The starting design is an antibody Fv modelled against an SCP-2 sterol transfer family protein from Collinsella, where it sits across two helical stretches and the neighbouring strands and loops. Every structure and effect on binding described here is a computed estimate, not a measurement.

Target sequence, possibly one domain of the protein: MRELFDARAVLFQSEDEGESLCIECAATREGGLAVLQESDGPLTLWCFEESPHRIETEVAPEDMGALLVHFRADNAGMLPAMLRMRFTGHESGQRIRRMLRGLQVPYRVYENAPVR

Starting design: VH: EVQLQESGPSLVKPSQTLSLTCSVTGDSVTNFFVSWIRKFPGNKLEYMGYISKSGSTNYHPSLKSRISITRDTSKNQYYLQLNSVTTEDTATYYCASRKKGVWGAGTTVTVSS VL: DIVLTQSPATLSVTPGDSVSLSCRASQSDGPEIHWYQQKSHESPRLLIKYTSVLESGIPSRFSGSGSGTDFTLSINSVETEDFGMYFCQQKDLGLLTFGGGTKLEIK

In silico complex, binder last:
């Protein structure tokens, strides 16, 4: 996802007591959606046995239909700003996945340890 | 192939300290995280805490005041110490590397007068 | 404290049967459930992550679903290699909890 479309939004960001968390979303250049969560710290290490840790939720372009209809959006590029208005907490990643399941929108999740 | 095996007493009296050993074969204890996990009667699992590759520890908040997880690199072993046990600490205790998917066979400890 | 209650404790089936294993969370506040299989003398294996995402390399007869506090692992046409223990897990920052497990055994 290094070459995401310019349409992106930060949904949540915090840094507290040696623990950082950032959740952002972006339209992909192929017309899909990515929601990226990255955390670093003792809670991350406890939970994932690695820190920093990255969780990426992706909706493929071919699966965007119901999501675009739900938001009345013409294209994926409109979604990051709309999502930021609705999802603003530390649970934004899982709340978006819950919305996707309720809309029957397939999604994929990738996890990797960011070294860069 | 990494193997983990728990050992220690099967019976401990209330208020005493429970001490368990996790022996590792097939790799060095410095190459993975080890978590201590216990399974209560009724099959509920609880993460107790871990020791990282670097030797740093982190403990479940409910146990933090009475748990210690350590290791000895020369003996290739991990240790669990749980102070001031009660009958509620009766469980099967496992050592595991969750990311590697390697668990020991478990050792059952009963806390009884 | 989050409690995950799995049911049934034991499920006896014949190969070829389709089954559903239940995991109920004590709190409805946005949980996500991961599913693990542990066969005798083997390491635990992740099957389903983030409630409904099939882990790479896991056969498509496994699927996960759920909403609110009720989560399900489904196995369509159980095969002989599927017998063993199944655990649900909640994994959030600062919170790790397993359910009590369901034993899937041959009838």
């Amino acid at each position: 996802m290094r070459e995401l479309f310019d349409a992106r939004a930060v949904l949540f960001q915090s840094e507290d007591e040696g623990e950082s968390l950032c959740i952002e979303c972006a339209a992909t250049r192929e017309g899909g959606l990515a929601v990226l969560q990255e955390s670093d710290g003792p809670l991350t290490l406890w939970c994932f046995e690695e820190s920093p840790h990255r969780i990426e939720t992706e909706v493929a372009p071919e699966d965007m239909g119901a999501l675009l209809v739900h938001f009345r959006a013409d294209n994926a590029g409109m979604l990051p700003a709309m999502l930021r208005m609705r999802f603003t907490g530390h649970e934004s990643g899982q709340r978006i996945r819950r919305m996707l399941r309720g809309l029957q929108v397939p999604y994929r999740v990738y996890e990797n340890a960011p070294v860069r | 192939e990494v193997q983990l095996q728990e050992s220690g007493p099967s019976l401990v009296k209330p208020s005493q300290t429970l001490s368990l050993t996790c022996s590792v074969t097939g790799d060095s204890v410095t190459n993975f995280f080890v978590s201590w996990i216990r399974k209560f009667p009724g099959n509920k699992l609880e993460y107790m805490g871990y020791i990282s590759k670097s030797g740093s520890t982190n403990y479940h908040p409910s146990l933090k005041s009475r748990i210690s997880i350590t290791r000895d690199t020369s003996k290739n072993q991990y240790y669990l110490q749980l102070n001031s046990v009660t009958t509620e600490d009766t469980a099967t205790y496992y050592c595991a590397s969750r990311k590697k998917g390697v668990w020991g066979a478990g050792t059952t400890v009963t806390v009884s007068s | 404290d989050i409690v995950l209650t799995q049911s049934p404790a034991t499920l006896s089936v014949t190969p070829g049967d389709s089954v559903s294993l239940s995991c109920r969370a004590s709190q409805s506040d946005g949980p996500e459930i991961h599913w693990y299989q542990q066969k005798s003398h083997e390491s635990p294996r992740l099957l389903i992550k983030y409630t409904s995402v099939l882990e790479s390399g896991i056969p498509s007869r496994f699927s996960g679903s759920g909403s609110g506090t009720d989560f399900t692992l489904s196995i369509n046409s159980v095969e002989t290699e599927d017998f063993g223990m199944y655990f649900c897990q909640q994994k959030d920052l600062g919170l790790l909890t397993f359910g009590g497990g369901t034993k899937l055994e041959i009838k």

Binder residues are labelled heavy or light, and numbering runs sequentially along each chain, without an antibody scheme. The heavy chain gathers around target Leu45, Trp46 and the acidic pair Glu49 and Glu50. Light CDR3 meets the same region, light CDR1 faces the helix bearing target Arg97 and Arg101, and light CDR2 lies against target Tyr107, Val109 and Glu111.

The predicted affinity conferred by light Leu93Ala trails that of the starting design by a wide margin. This CDR3 leucine rests against target Leu21, Thr44 and Phe48, a largely hydrophobic patch. With alanine, the binder cannot be placed reliably, which suggests that a methyl group is too short to cover that surface.

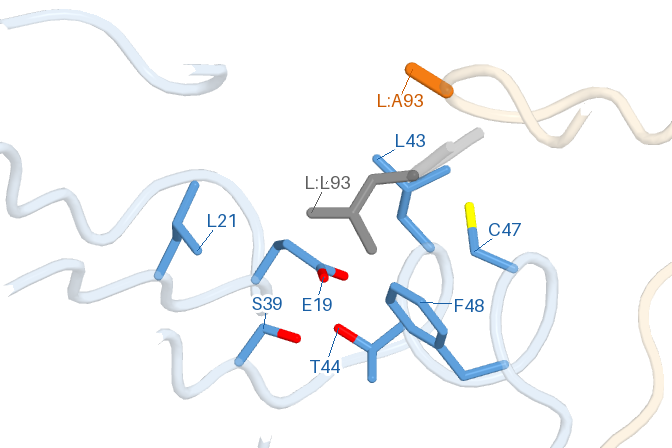
Light Leu93Ala beside target Leu21, Thr44 and Phe48, with the old side chain gray, the new one orange and target residues blue. Dashes in these pictures mark polar contacts in a single prediction; the text follows the consensus of the predictions, so the two can differ.

The heavy Ser97Arg + light Leu96Ala variant's engagement with the target is predicted to fade. Heavy position 97 only grazes target Glu49 with either side chain, whereas shortening light Leu96 removes its packing against target Trp46 and Cys47. Target Glu49 also loses a hydrogen bond from heavy Ser35 and a salt bridge from heavy Arg98. Gains elsewhere, including a salt bridge between light Lys49 and target Glu111, apparently do not compensate, and either substitution could be responsible.

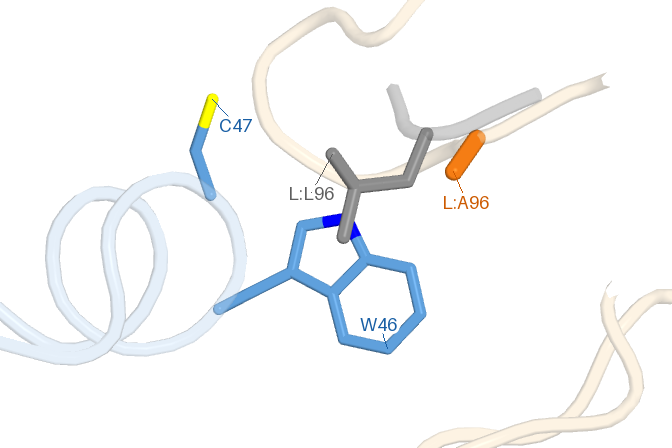
Light Leu96Ala beside target Trp46 and Cys47.

Calculations indicate that light Val53Glu disfavors complex formation. The CDR2 valine lies against target Tyr107 and Val109, while glutamate only brushes them and Arg108. The neighbouring light Ser52 also loses its hydrogen bond to target Tyr107. A carboxylate probably suits this nonpolar surface poorly, even with an arginine nearby.

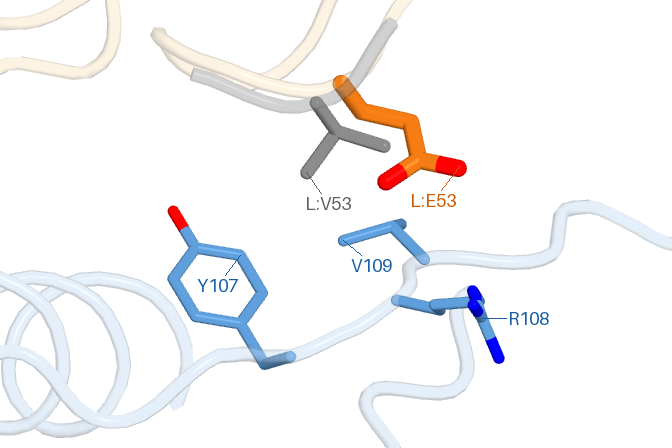
Light Val53Glu with target Tyr107, Arg108 and Val109.

With heavy Tyr50Asp, the modelled hold on the target loosens. The CDR2 tyrosine covers target Leu45 and Trp46 and hydrogen-bonds to the Trp46 backbone. Aspartate keeps only the packing against that tryptophan, and the contacts of light CDR3 rearrange. The long aromatic side chain seems to supply both surface and reach that a short acid lacks.

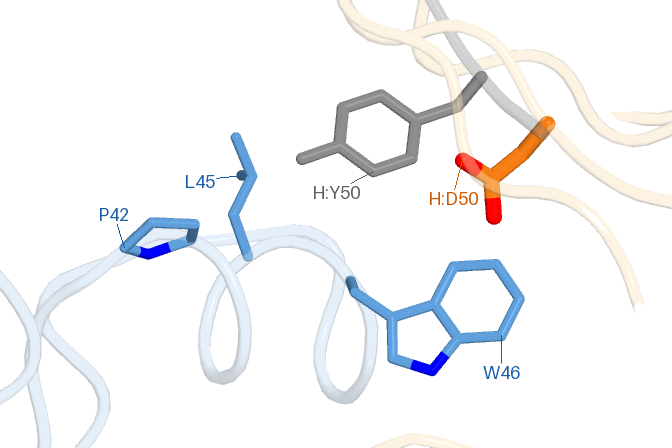
Heavy Tyr50Asp with target Pro42, Leu45 and Trp46.

Introduced into the binder, light Ser28Glu + Leu96Phe gives a predicted affinity that is compromised. Light position 28 stays at the fringe of target Arg98, and its new charge forms no salt bridge. Phenylalanine, although larger, makes less contact with target Trp46 and Cys47 than light Leu96 does. Shape may matter more than bulk there, but the substitutions are not tested separately.

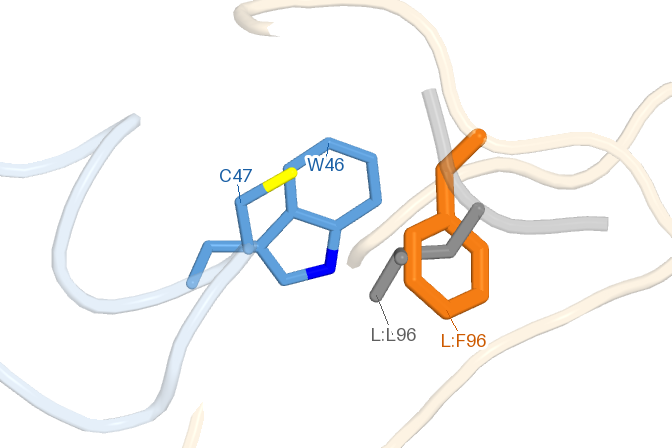
Light Leu96Phe next to target Trp46 and Cys47.

The computed affinity conferred by light Tyr50Thr falls far below that of the starting design, which is still the best design so far. This CDR2 tyrosine contacts target Ile55, Arg97, Val109 and Glu111, hydrogen-bonding to Glu111 and, through its backbone, to target Tyr107. The threonine variant has no dependable placement, presumably because a small branched side chain cannot span these residues.

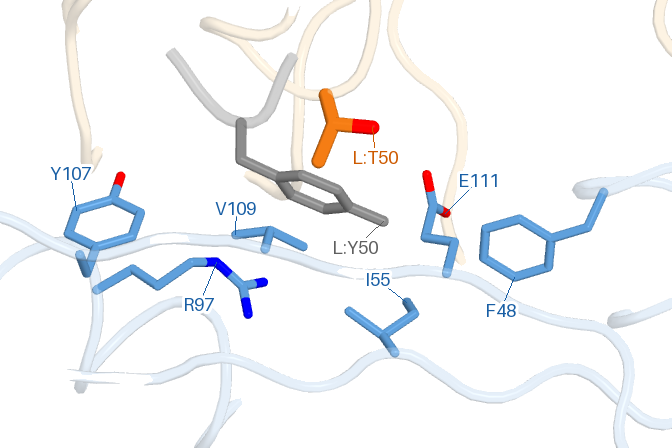
Light Tyr50Thr, laid onto the earlier pose, with target Ile55, Arg97, Val109 and Glu111.

The heavy Arg98Lys + light Asp92Ser variant's engagement is expected to remain steady. In heavy CDR3, lysine keeps the packing and salt bridge with target Glu49, and a backbone hydrogen bond to that residue replaces the bond to target Trp46. Light position 92 is peripheral before and after. Retaining the positive charge plausibly explains the tolerance, and neither substitution is carried forward.

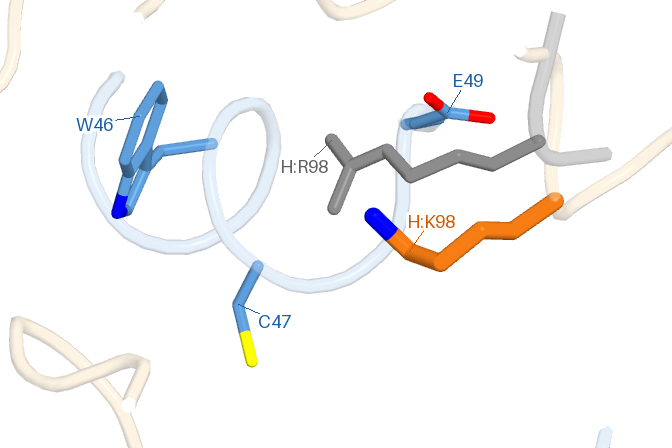
Heavy Arg98Lys with target Trp46, Cys47 and Glu49.

Calculations indicate that light Lys91Arg + Gly94Glu strongly disfavors complex formation. Light Lys91 leans on target Cys47 and Phe48, while light Gly94 skims target Leu43 and Trp46. No reliable arrangement emerges for the variant. The broader guanidinium group may fit badly, or the added acid may be unwelcome, and there are no new contacts to distinguish these explanations.

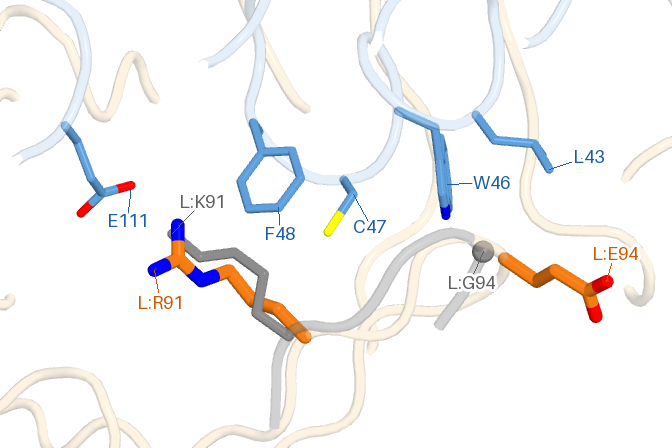
Light Lys91Arg + Gly94Glu with target Leu43, Trp46, Cys47 and Phe48.

With heavy Ser97Ala, the predicted hold is essentially unchanged. This CDR3 serine scarcely reaches target Glu49, and alanine makes no lasting contact, so the hydroxyl appears dispensable. Some light-chain packing against target Cys47, Phe48 and Arg97 disappears without evident cost. The substitution is not kept.

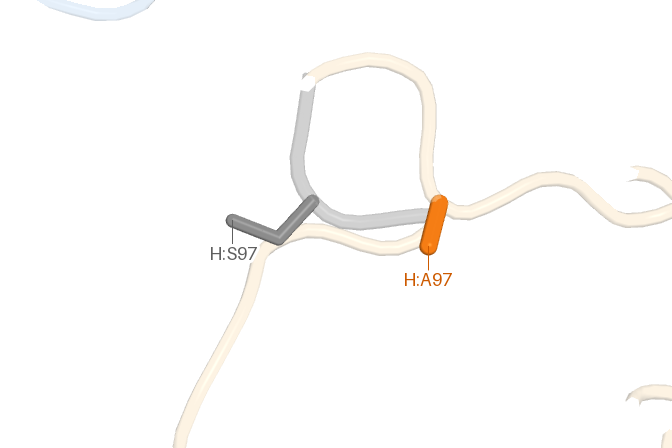
Heavy Ser97Ala, with no target residue near enough to be drawn.

Introduced alone, light Lys91Asn lowers the computed affinity. Asparagine exchanges the lysine's packing against target Cys47 and Phe48 for a hydrogen bond to the Cys47 backbone. Light Leu93 also loses contact with target Leu21 and Phe48, as does light Leu96 with target Cys47. The lysine's long aliphatic stem probably helps seat this whole loop.

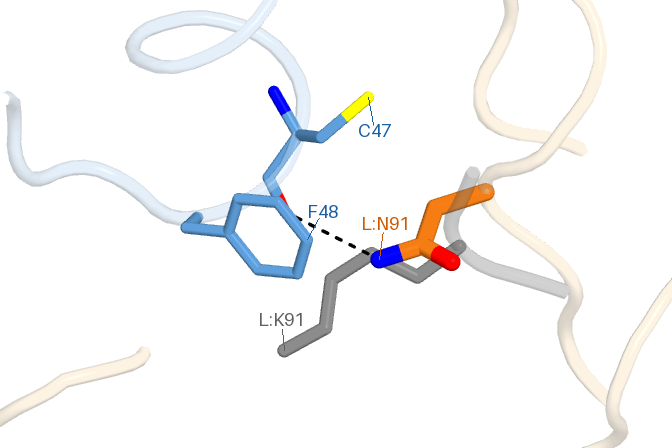
Light Lys91Asn beside target Cys47 and Phe48.

The affinity predicted for light Val53Lys + Leu96Val lags far behind that of the best design so far. The pair puts a charge against target Tyr107 and Val109 and shortens the side chain facing target Trp46 and Cys47. The variant's placement is uncertain, so disruption of these nonpolar contacts is an inference, and the share of each substitution is unknown.

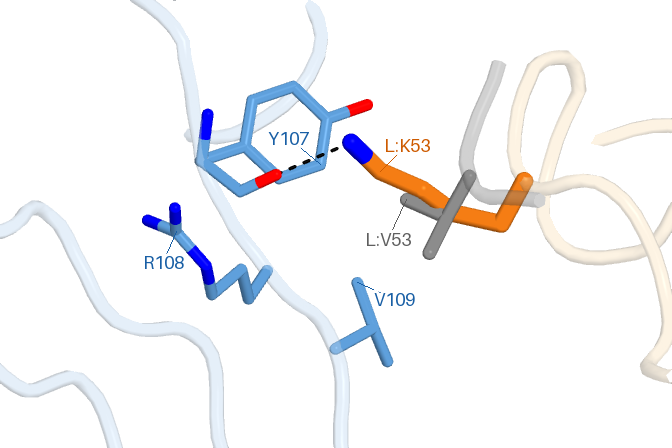
Light Val53Lys with target Tyr107, Arg108 and Val109.

The light Lys49Leu + Gly94Asn variant's modelled engagement weakens. Light Lys49, a framework residue, hydrogen-bonds to the backbone of target Val109, which a leucine side chain cannot do. Replacing light Gly94 may also restrict the CDR3 backbone. No trustworthy pose is available to confirm either idea.

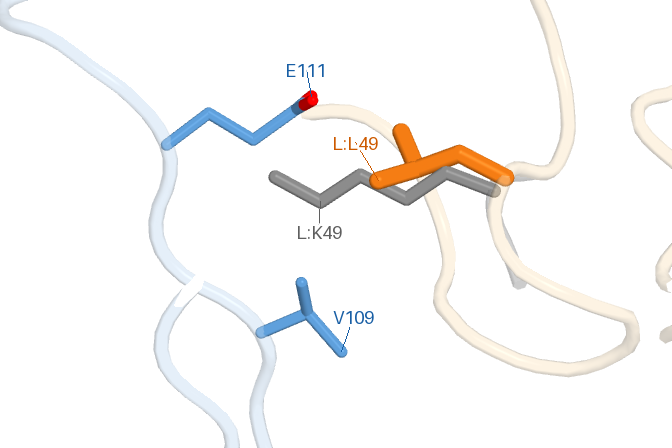
Light Lys49Leu near target Val109 and Glu111.

Calculations indicate that heavy Ser52Asp + light Gly30Val favors complex formation. In light CDR1, glycine hardly meets target Gln94 and Arg98, whereas valine nestles against both and against target Arg95. In heavy CDR2, aspartate reaches target Leu45, where serine has no steady contact. Light Leu93 gains target Leu43, while light Leu96 loses target Cys47. Valine plausibly exploits the aliphatic stems of the polar helix residues, although either substitution may contribute. Both are carried forward in the new best design so far.

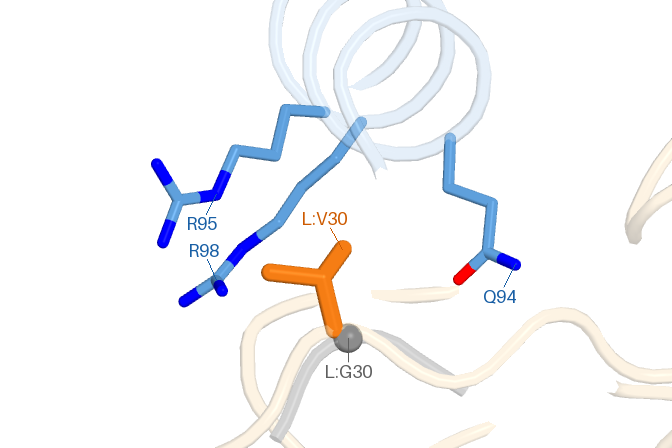
Light Gly30Val with target Gln94, Arg95 and Arg98.

With light Glu32Arg + Tyr50Lys added to that design, the predicted hold loosens greatly. Light Glu32 ordinarily forms salt bridges with target Arg97 and Arg101, and light Tyr50 covers the adjacent strands. The variant adopts a different pose, in which the arginine pairs with target Glu50 and Glu111 and the lysine with target Glu50. These new salt bridges apparently cannot replace the original charge pairing and aromatic packing.

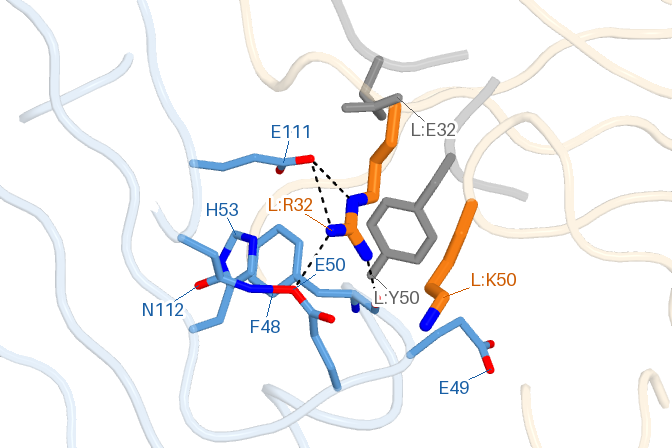
Light Glu32Arg + Tyr50Lys, with the old binder laid onto the new pose, near target Phe48, Glu49, Glu50 and Glu111.

Introduced alone, light Glu32Val gives an expected affinity that is severely compromised. The CDR1 glutamate rests on target Gln94 besides pairing with target Arg97 and Arg101, and the valine variant finds no convincing position. Although valine is accommodated at light position 30, this part of the basic helix seems to need a countercharge.

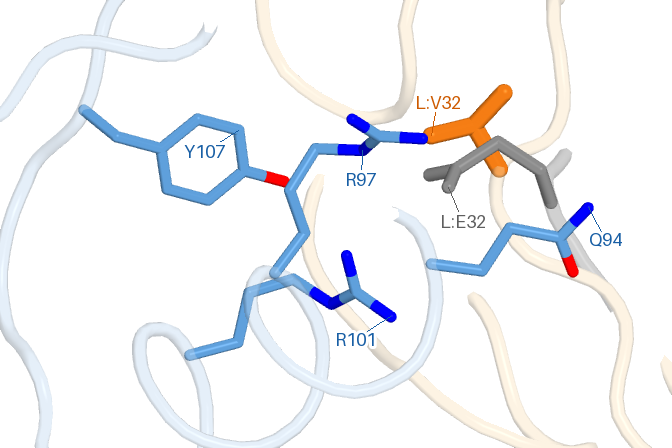
Light Glu32Val, laid onto the earlier pose, with target Gln94, Arg97 and Arg101.

The predicted affinity conferred by light Gly94Arg exceeds that of the best design so far. Glycine here only grazes target Leu43 and Cys47, while arginine extends to a salt bridge with target Glu91. Heavy His60 gains contact with target Trp46, though heavy Asp52 leaves target Leu45 and light Val53 leaves target Val109. The new charge pair is the likely benefit, one that the glutamate and asparagine tried earlier could not offer. The arginine is retained.

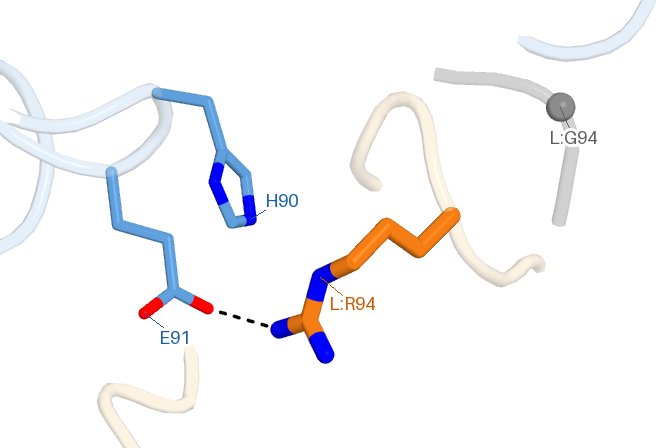
Light Gly94Arg, with the old binder laid onto the new pose, beside target His90 and Glu91.

The heavy Lys99Arg + light Ser52Ala variant's engagement is predicted to intensify. In heavy CDR3, arginine preserves the salt bridge with target Glu50 and lies against target Glu49, replacing a backbone hydrogen bond to it. Light Ala52 gives up the serine's hydrogen bond to target Tyr107. Closer packing on the acidic loop may help, but the contacts do not clearly explain the gain or assign it to either substitution. Both are carried forward.

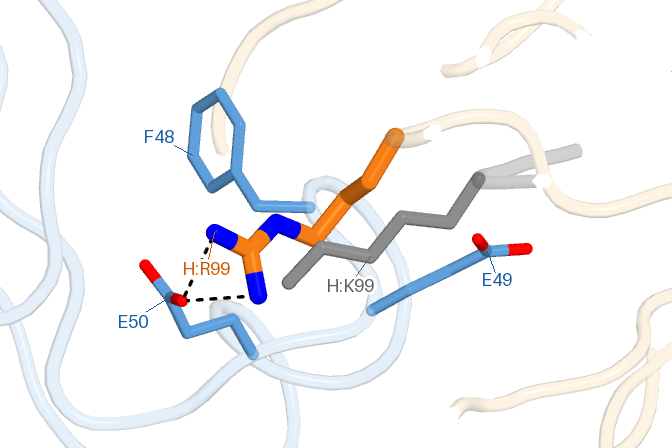
Heavy Lys99Arg with target Phe48, Glu49 and Glu50.

Calculations indicate that light Glu32Asp + Ala52Thr disfavors complex formation. At this stage light Glu32 touches target Gln94 and pairs only with target Arg97. Aspartate pairs with both target Arg97 and Arg101, and threonine packs against the latter, which alanine merely brushes. However, light Val30 loses its packing against target Glu91, Gln94 and Arg95. The shorter acid or the larger threonine may shift the light chain along the helix, at a cost that outweighs the added salt bridge.

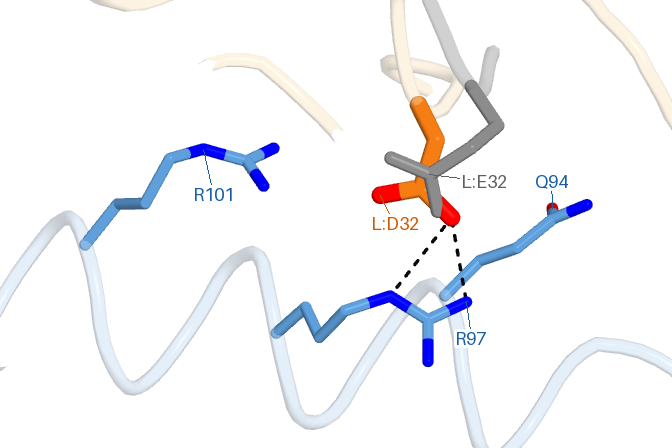
Light Glu32Asp with target Gln94, Arg97 and Arg101.

The best design overall carries heavy Ser52Asp + Lys99Arg and light Gly30Val + Ser52Ala + Gly94Arg. It is predicted to bind far better than the starting design, and its interface is modelled with confidence. The salt bridge from light Arg94 to target Glu91 does not persist in this final structure, so that explanation remains tentative.

Final design: VH: EVQLQESGPSLVKPSQTLSLTCSVTGDSVTNFFVSWIRKFPGNKLEYMGYIDKSGSTNYHPSLKSRISITRDTSKNQYYLQLNSVTTEDTATYYCASRRKGVWGAGTTVTVSS VL: DIVLTQSPATLSVTPGDSVSLSCRASQSDVPEIHWYQQKSHESPRLLIKYTAVLESGIPSRFSGSGSGTDFTLSINSVETEDFGMYFCQQKDLRLLTFGGGTKLEIK

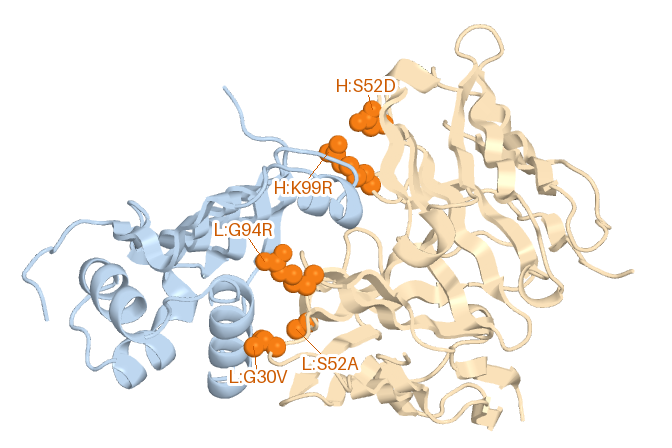
The final complex, with the target pale blue, the binder pale orange and the side chains that differ from the start as orange spheres.

Against this target, the predictions favor aromatic and aliphatic cover for the helix from Leu43 to Phe48, supplied by heavy Tyr50, light Leu93, the long side chain of light Lys91 and probably light Leu96. Over the target's strands, they favor a tyrosine at light position 50 and a nonpolar residue such as valine at light position 53. Charges are best matched locally, with basic side chains at heavy positions 98 and 99 facing target Glu49 and Glu50, and glutamate at light position 32 facing target Arg97. Arginine at light position 94 is favored on its own, while light Val30 and heavy Arg99 are each supported only as part of a pair.

The predictions argue against shrinking the packing residues, placing charges on the nonpolar strand surface, and removing the acid that faces the basic helix. They also caution against pursuing an extra hydrogen bond or salt bridge at the expense of existing packing.